The binder, an antibody Fv, covers a surface of a bacterial Smr domain-containing protein made up of a loop bearing histidine and tyrosine, a largely nonpolar patch between helix and strands, and an asparagine-rich edge where that helix begins. All structures and binding effects described here are computed predictions, and none has been measured.

Target sequence: MKYKLPELDLHGIYHIEVPAKVNKFLEDNQDNLPVLIITGNSNRMITIVKETVKSKGLEMNVKSHYNLGSFVIS

Starting binder: VH: QVQLQESGPGLVKPSQTLSLTCTVSGGSIDSFAISWSWIRQPPGKGLEWIGVIVLLGQTFYSPSLKSRVSISWDTSKNQFSLKLSSVTPADTAVYYCARAENEGNSAWLDYWGQGTMVTVSS VL: QSALTQPPSVSGTPGQSVTISCAGANNDFKNMDYVSWYQQLPGTAPKLMIYKASKRPSGIPDRFSGSKSGNTASLTISGLQAEDEADYYCASIDSSDDSVFGTGTKLTVL

Folding the sequences together gives this model.
């Protein structure tokens, strides 16, 4: 049985709001990892998320080799 | 304009490691939404995907080759490389490097190197 | 590992339309939205002709078109020209997230 990961979709979110939204999402799901964060194909969005995830001591990996705008956080 | 060029030995002995490098020009190897692939084609046969290196340095490999293949990159030299261990004559092929662009749940190979023939023979 | 089956060969005369099929096995390729098509002229590297089932890269003539239905994708070449004589490969991503090339089709222009 496949389980859908908790997900945060950042499409349409201003970059200045992203660290706070990602921090809250990771805190709300700290006992329910892994989770999915969807950034789209924006290098700036990916960089912001990467720095935020790193600050929480978590690992960030692309979901698949053909979808580089979705990340599994564990 | 993006260009890819394979380089490496054209002759490798059985049981050795095949090692190839792809040099990328006209674009950065660590660009987002872009990944870097190796493909091979045995003489007179079809194309076979070998694997890919993506953003963050993650690698994905064909199941049939996964135990013997390694792909890596050197972003300072704008290069990515293929190593295939324990080769046999069955690994004789033209080896291509290629750029994969992706969007949504789709990827496609929009730029290819010219290919380099590697023969595995004693 | 999943397979994308293509006819081994197709032929046509200049000015005709030809269609090359690319069929996935049941449930291995539920949605052929991931299909791309490559032309390989003799002695050369493959060239991208179609991506995302039906989209053409810049510089590809509109006589090359792609479509899909169920587990089958198709490449149609209208107004066939002698220069279209080549091997054609489809490619997609299977249900195990592996990239797969089709078996290949030799197009002969009579």

Binder residues carry H: or L: for the heavy or light chain, target residues have no prefix, and numbering is sequential along each chain. Initially, CDR-H1 lies against Asn41 and Asn43, CDR-H2 stretches from Ile46 and Lys50 across Val62 to His65, and CDR-H3 and CDR-L3 meet around Tyr66. Each candidate is made from and compared with the best design so far, called the parent.

The first candidate, L:I93V, leaves predicted binding about the same. Valine rests against Tyr66 as isoleucine does, so this CDR-L3 contact appears not to need the extra carbon. The starting design remains the parent.

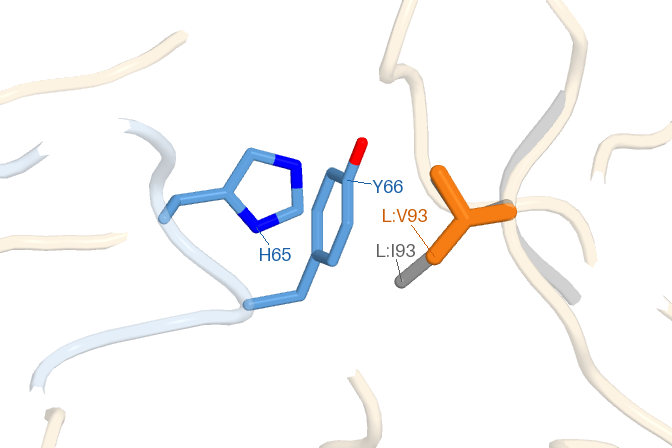
L:I93V beside His65 and Tyr66, with the old side chain in gray, the new one in orange and target residues in blue. Only one of the repeated predictions is pictured each time, with dashes for its possible hydrogen bonds; the discussion ignores those that don't recur across predictions.

H:F32L also scores level with the parent. In CDR-H1, phenylalanine lies against Asn41 and Asn43, whereas leucine meets Asn43 and Ile46. The exchange of neighbours suggests that the aromatic ring offers nothing special at this mostly polar edge.

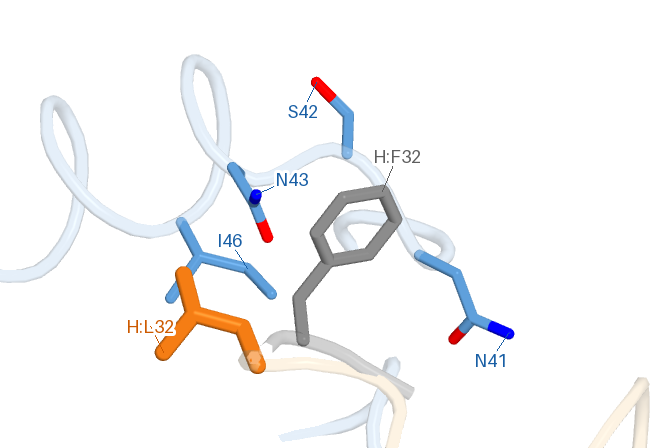
H:F32L with Asn41, Ser42, Asn43 and Ile46.

The replacement H:L56F is predicted to boost binding. Leucine at this CDR-H2 position touches Lys50 and Phe71; phenylalanine keeps both and reaches Met60, although neighbouring H:Leu55 loses Ile46. The larger ring plausibly fills more of a surface built from methionine, phenylalanine and the hydrocarbon stem of lysine. This candidate becomes the parent.

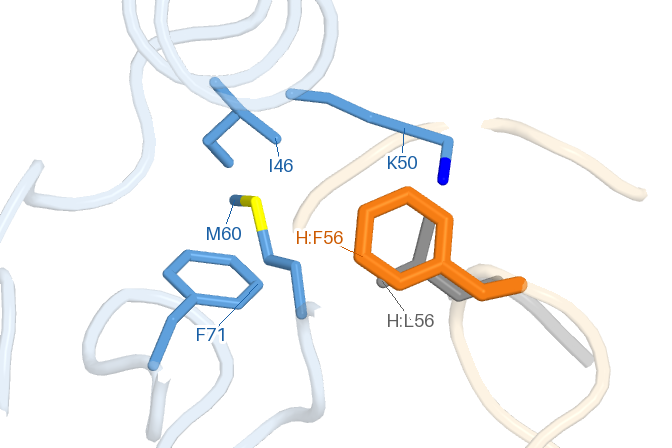
H:L56F among Ile46, Lys50, Met60 and Phe71.

L:D97N ranks worse. Both aspartate and asparagine bond to His65 through their backbone, and both lie against Tyr66 and hydrogen-bond to it, so the contacts do not explain the decline. The negative charge may matter, perhaps because a carboxylate accepts hydrogen bonds more strongly than an amide.

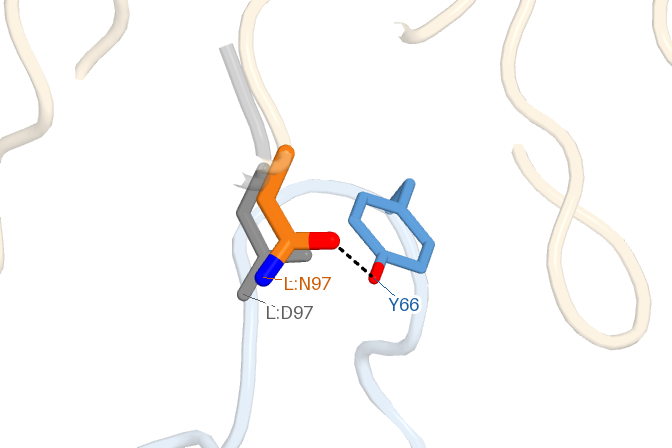
L:D97N next to Tyr66.

With L:D97I, predicted binding is far weaker. Isoleucine only grazes His65, and the hydrogen bonds to His65 and Tyr66 disappear along with the packing against the tyrosine. A branched hydrocarbon cannot reproduce aspartate's polar interactions, which probably explains why it costs more than asparagine. L:Asp97 stays.

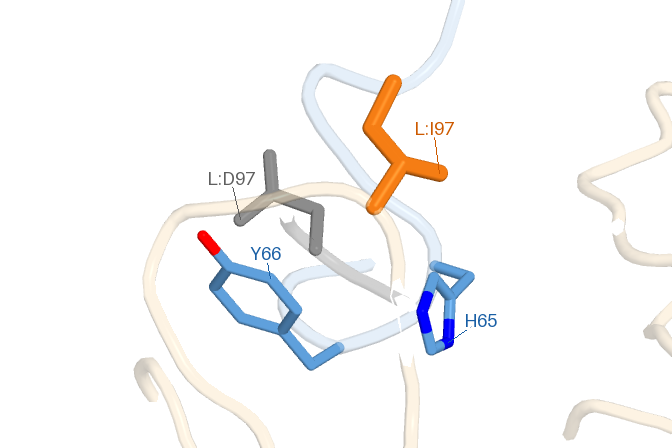
L:D97I with His65 and Tyr66.

H:F32D is expected neither to help nor to hurt. Phenylalanine touches Asn43 and Ile46 in the current parent, while aspartate lies along Asn41, Ser42 and Asn43 and hydrogen-bonds to the backbone and side chain of Asn43. Elsewhere, H:Asp30 gains a bond to Asn43 and H:Asn102 loses one to Asn41. That loss and the cost of stripping water from a charge may offset the gains, and the replacement is not kept.

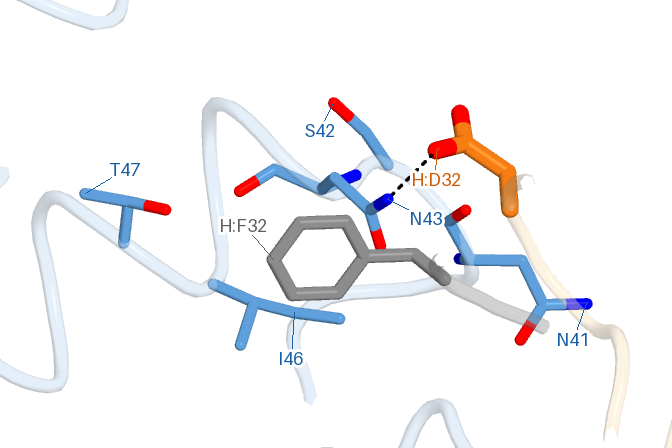
H:F32D near Asn41, Ser42, Asn43, Ile46 and Thr47.

The pair H:G104V and L:S99N scores below the parent. Both positions are marginal to the interface before and after. Nearby, H:Asn105 gives up its packing against Tyr66 and its hydrogen bond to Asn67 for a backbone bond with Tyr66. Losing glycine may reshape CDR-H3, but the effects of the two replacements cannot be separated.

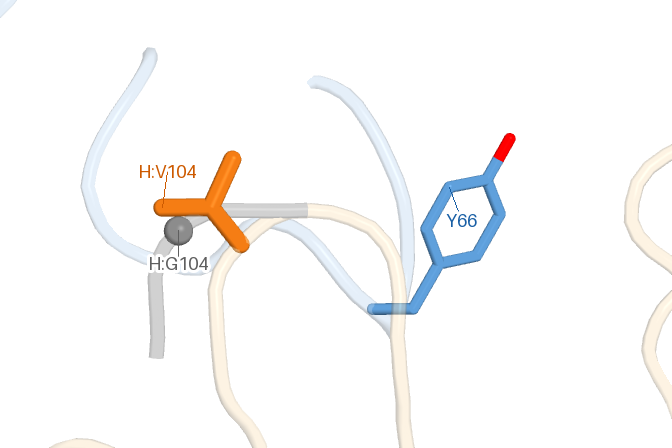
H:G104V beside Tyr66.

Together, H:F32A and L:I93V are expected to help. Alanine gives up the ring's contact with Ile46 but stays against Asn43 and bonds to it through the backbone, while valine retains Tyr66. H:Leu55 regains Ile46 and H:Asn102 meets Asn67, although H:Val54 loses His65. The earlier neutral result for L:I93V hints that a small residue at H:32 lets CDR-H1 settle closer, but alanine is not tested alone. Both replacements pass into the new parent.

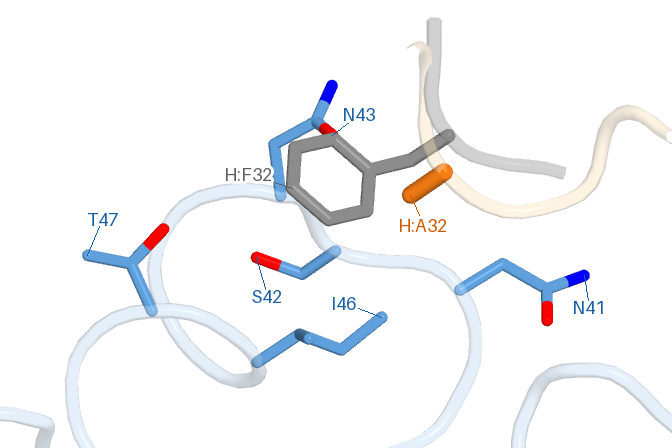
H:F32A with Asn41, Ser42, Asn43, Ile46 and Thr47.

H:Q58Y is predicted to diminish binding greatly. Glutamine lies against Asn61 and hydrogen-bonds to the backbone of Val62. Tyrosine touches both residues but bonds instead to the backbone of Met60, and H:Phe56 loses Met60 and Phe71. The bulkier side chain seems both to miss the original anchor on the strand and to displace its aromatic neighbour.

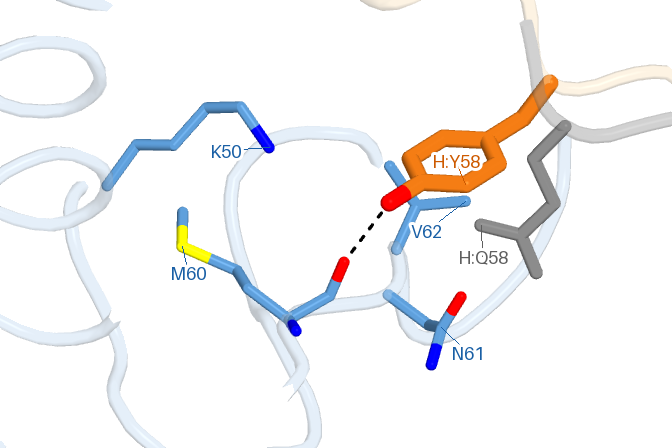
H:Q58Y alongside Lys50, Met60, Asn61 and Val62.

A candidate carrying H:S31E and H:S35N ranks about level with the parent. Position H:31 only brushes Asn43 with either side chain. At H:35, asparagine turns a faint approach to His65 and Leu68 into a hydrogen bond with the His65 backbone, which may merely replace a bond to water. Neither replacement is carried forward.

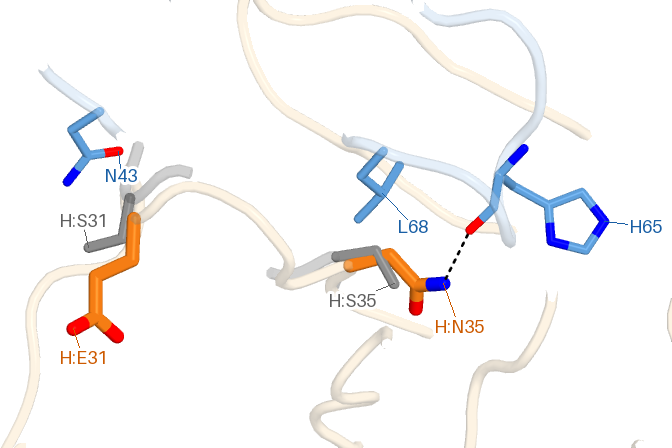
H:S35N and H:S31E with Asn43, His65 and Leu68.

Combining H:N102K with H:G104Y gives far weaker predicted binding. In the parent, H:Asn102 bridges two target loops, bonding through its backbone to Asn41 and also to the backbones of Tyr66 and Leu68, while touching Asn67 and Leu68. Lysine keeps only the packing against Leu68. The tyrosine reaches His11 and Gly40, beyond the range of glycine, without rescuing the pair. Loss of the asparagine network is a likely cause, though neither change is isolated.

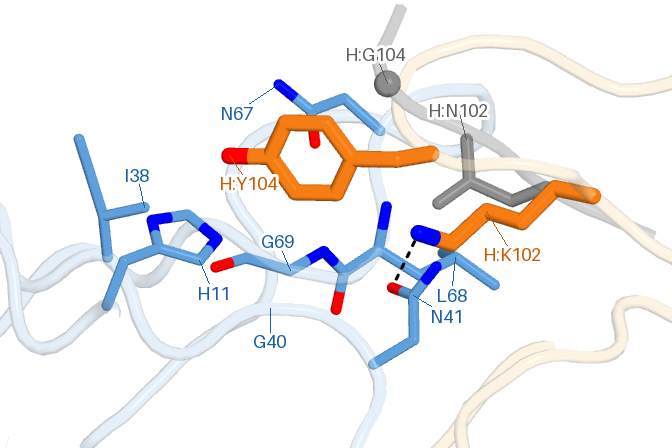
H:N102K and H:G104Y amid target residues including His11, Gly40, Asn41, Asn67 and Leu68.

H:F56N is expected to hurt. Asparagine hydrogen-bonds to Lys50 but abandons the ring's packing against Lys50, Met60 and Phe71. Since phenylalanine also outranks leucine here, this patch appears to reward broad nonpolar coverage more than a polar link to the lysine.

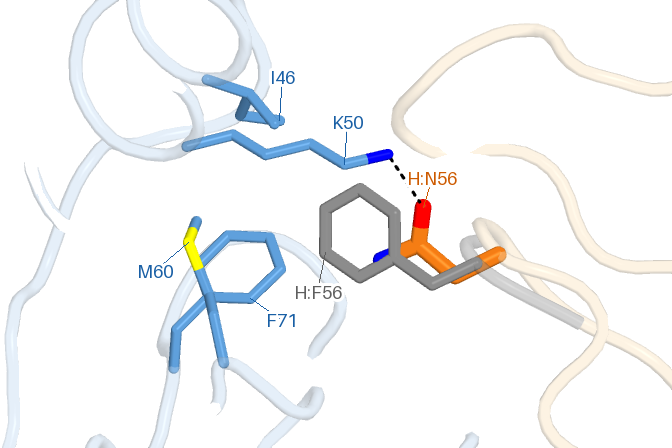
H:F56N facing Ile46, Lys50, Met60 and Phe71.

The candidate H:N105W scores below the parent. Asparagine rests against Tyr66 and hydrogen-bonds to Asn67, whereas tryptophan touches both without that bond. Small shifts also occur in CDR-H2, where H:Phe60 loses Val62. Added bulk seems a poor substitute for a polar partner at this part of the target loop.

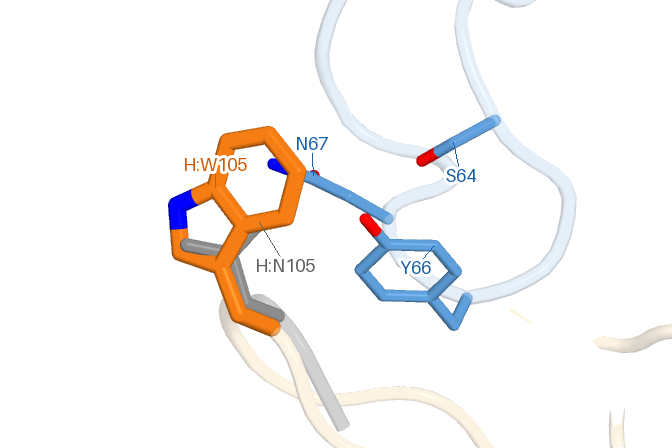
H:N105W with Ser64, Tyr66 and Asn67.

H:F60L with H:G104P ranks far worse. Phenylalanine spans Val62, Ser64 and His65, of which leucine reaches only His65. Proline, like glycine, scarcely meets the target, but nearby H:Asn102 loses its bonds to Asn41 and Tyr66 and its contact with Asn67. New bonds to Tyr66 from H:Asn105 and L:Ser99 do not compensate. Reduced packing, a constrained CDR-H3 or both could be responsible.

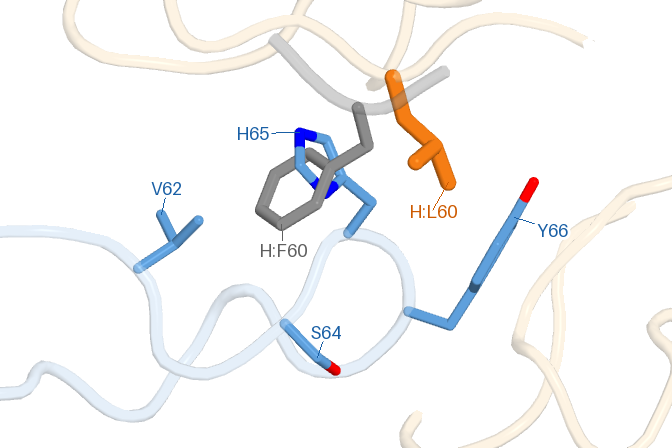
H:F60L beside Val62, Ser64, His65 and Tyr66.

Predicted binding is stronger with H:A33G. Alanine sits against Asn41, while glycine hardly touches Asn41 or Leu68, and the gains appear at other positions: H:Ala32 now meets Asn41, H:Asn102 adds a hydrogen bond to it, and H:Phe56 reaches Ile46. Removing the methyl group may provide the room or backbone freedom for these residues to fit better. This candidate becomes the parent.

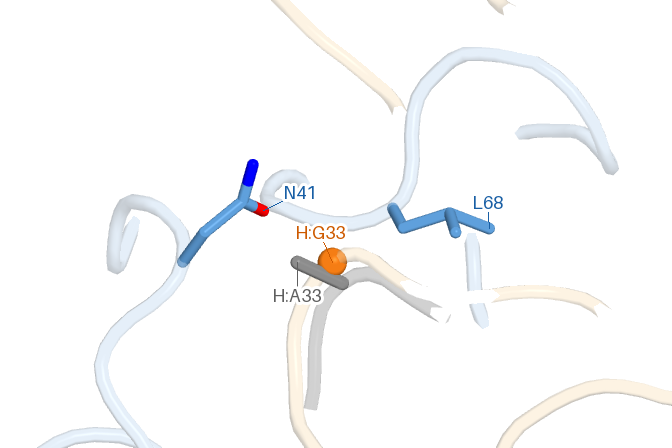
H:A33G with Asn41 and Leu68.

The pair H:I34V and H:A107S makes no appreciable difference to predicted binding. Position H:34 remains at the fringe of Leu68, and serine lies against Tyr66 as alanine does. These conservative changes appear to be tolerated together, and the parent stands.

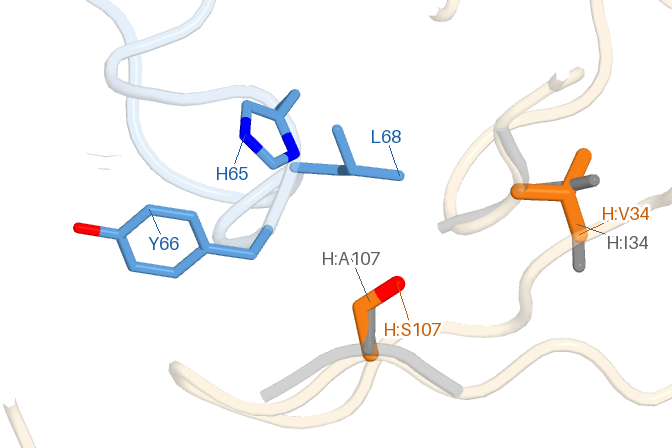
H:A107S and H:I34V near His65, Tyr66 and Leu68.

H:G33P together with H:G104Y scores far below the parent. Proline presses against Asn41, Ile46 and Leu68, where glycine makes little contact, while tyrosine only skims Asn67. Meanwhile, H:Ala32 loses its packing against Asn41 and Asn43, and H:Asn102 its bond to the Tyr66 backbone. Replacing either glycine could distort its loop, so the decline cannot be assigned to one alone.

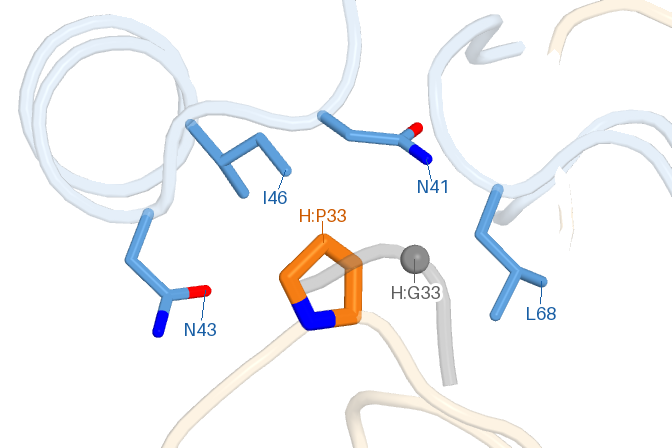
H:G33P among Asn41, Asn43, Ile46 and Leu68.

H:S106I leaves the ranking essentially unchanged and is not adopted. Serine and isoleucine make the same backbone-to-backbone hydrogen bond with Tyr66, which probably explains the indifference to the side chain. In the light chain, L:Tyr34 takes over from L:Lys30 against Tyr66.

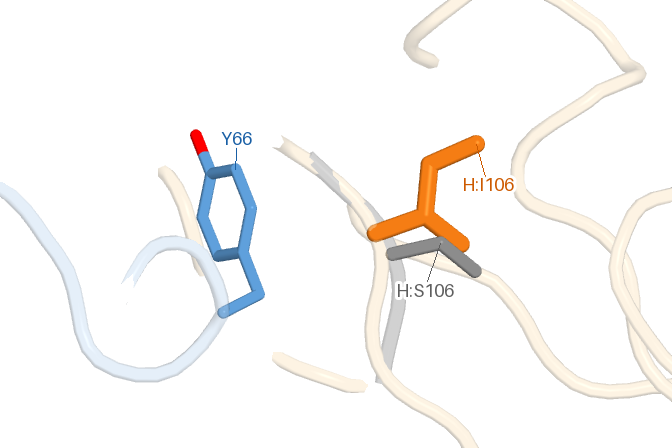
H:S106I next to Tyr66.

The best design overall is therefore the parent established by H:A33G, which also carries H:F32A, H:L56F and L:I93V. It ranks far better than the starting design, and its interface is predicted with confidence.

Final binder: VH: QVQLQESGPGLVKPSQTLSLTCTVSGGSIDSAGISWSWIRQPPGKGLEWIGVIVLFGQTFYSPSLKSRVSISWDTSKNQFSLKLSSVTPADTAVYYCARAENEGNSAWLDYWGQGTMVTVSS VL: QSALTQPPSVSGTPGQSVTISCAGANNDFKNMDYVSWYQQLPGTAPKLMIYKASKRPSGIPDRFSGSKSGNTASLTISGLQAEDEADYYCASVDSSDDSVFGTGTKLTVL

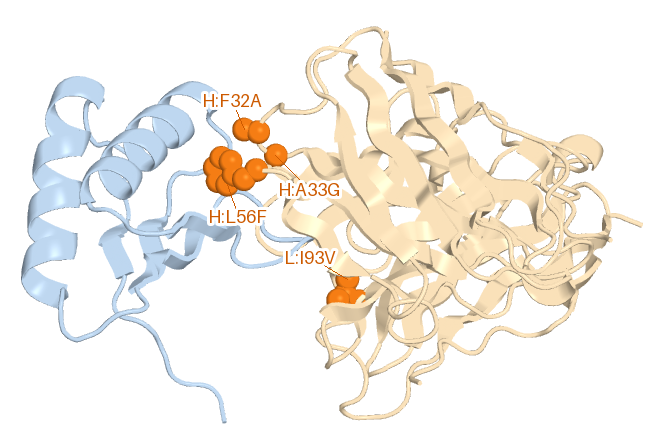
The whole final complex, with the target in pale blue, the binder in pale orange and side chains that differ from the start as orange spheres.

Across the helix and strands of this target, the predictions favor aromatic packing from CDR-H2. Phenylalanine at H:56 covers Ile46, Lys50, Met60 and Phe71 and is preferred to leucine or asparagine. Glutamine at H:58 supplies a bond to the Val62 backbone that tyrosine does not. H:Phe60 spans Val62, Ser64 and His65 and seems worth keeping, although the evidence comes from a paired change.

Along the loop from His65 to Leu68, they favor compact polar side chains: aspartate at L:97 for His65 and Tyr66, asparagine at H:105 for Asn67 and, less directly established, asparagine at H:102 to link that loop with Asn41. Against Asn41 and Asn43, the preferred combination is small, with glycine at H:33 and alanine at the more permissive H:32. Positions L:93, H:106 and H:107 border Tyr66 but tolerate the replacements tried.

The predictions disfavor removing the carboxylate at L:97, shrinking the ring at H:56 and exchanging well-placed hydrogen bonds for bulk. Glycine is also the safer choice at H:104, since every candidate replacing it ranks worse, though always alongside another change. A new contact is of little predicted value on this surface when it comes at the expense of those its neighbours already make.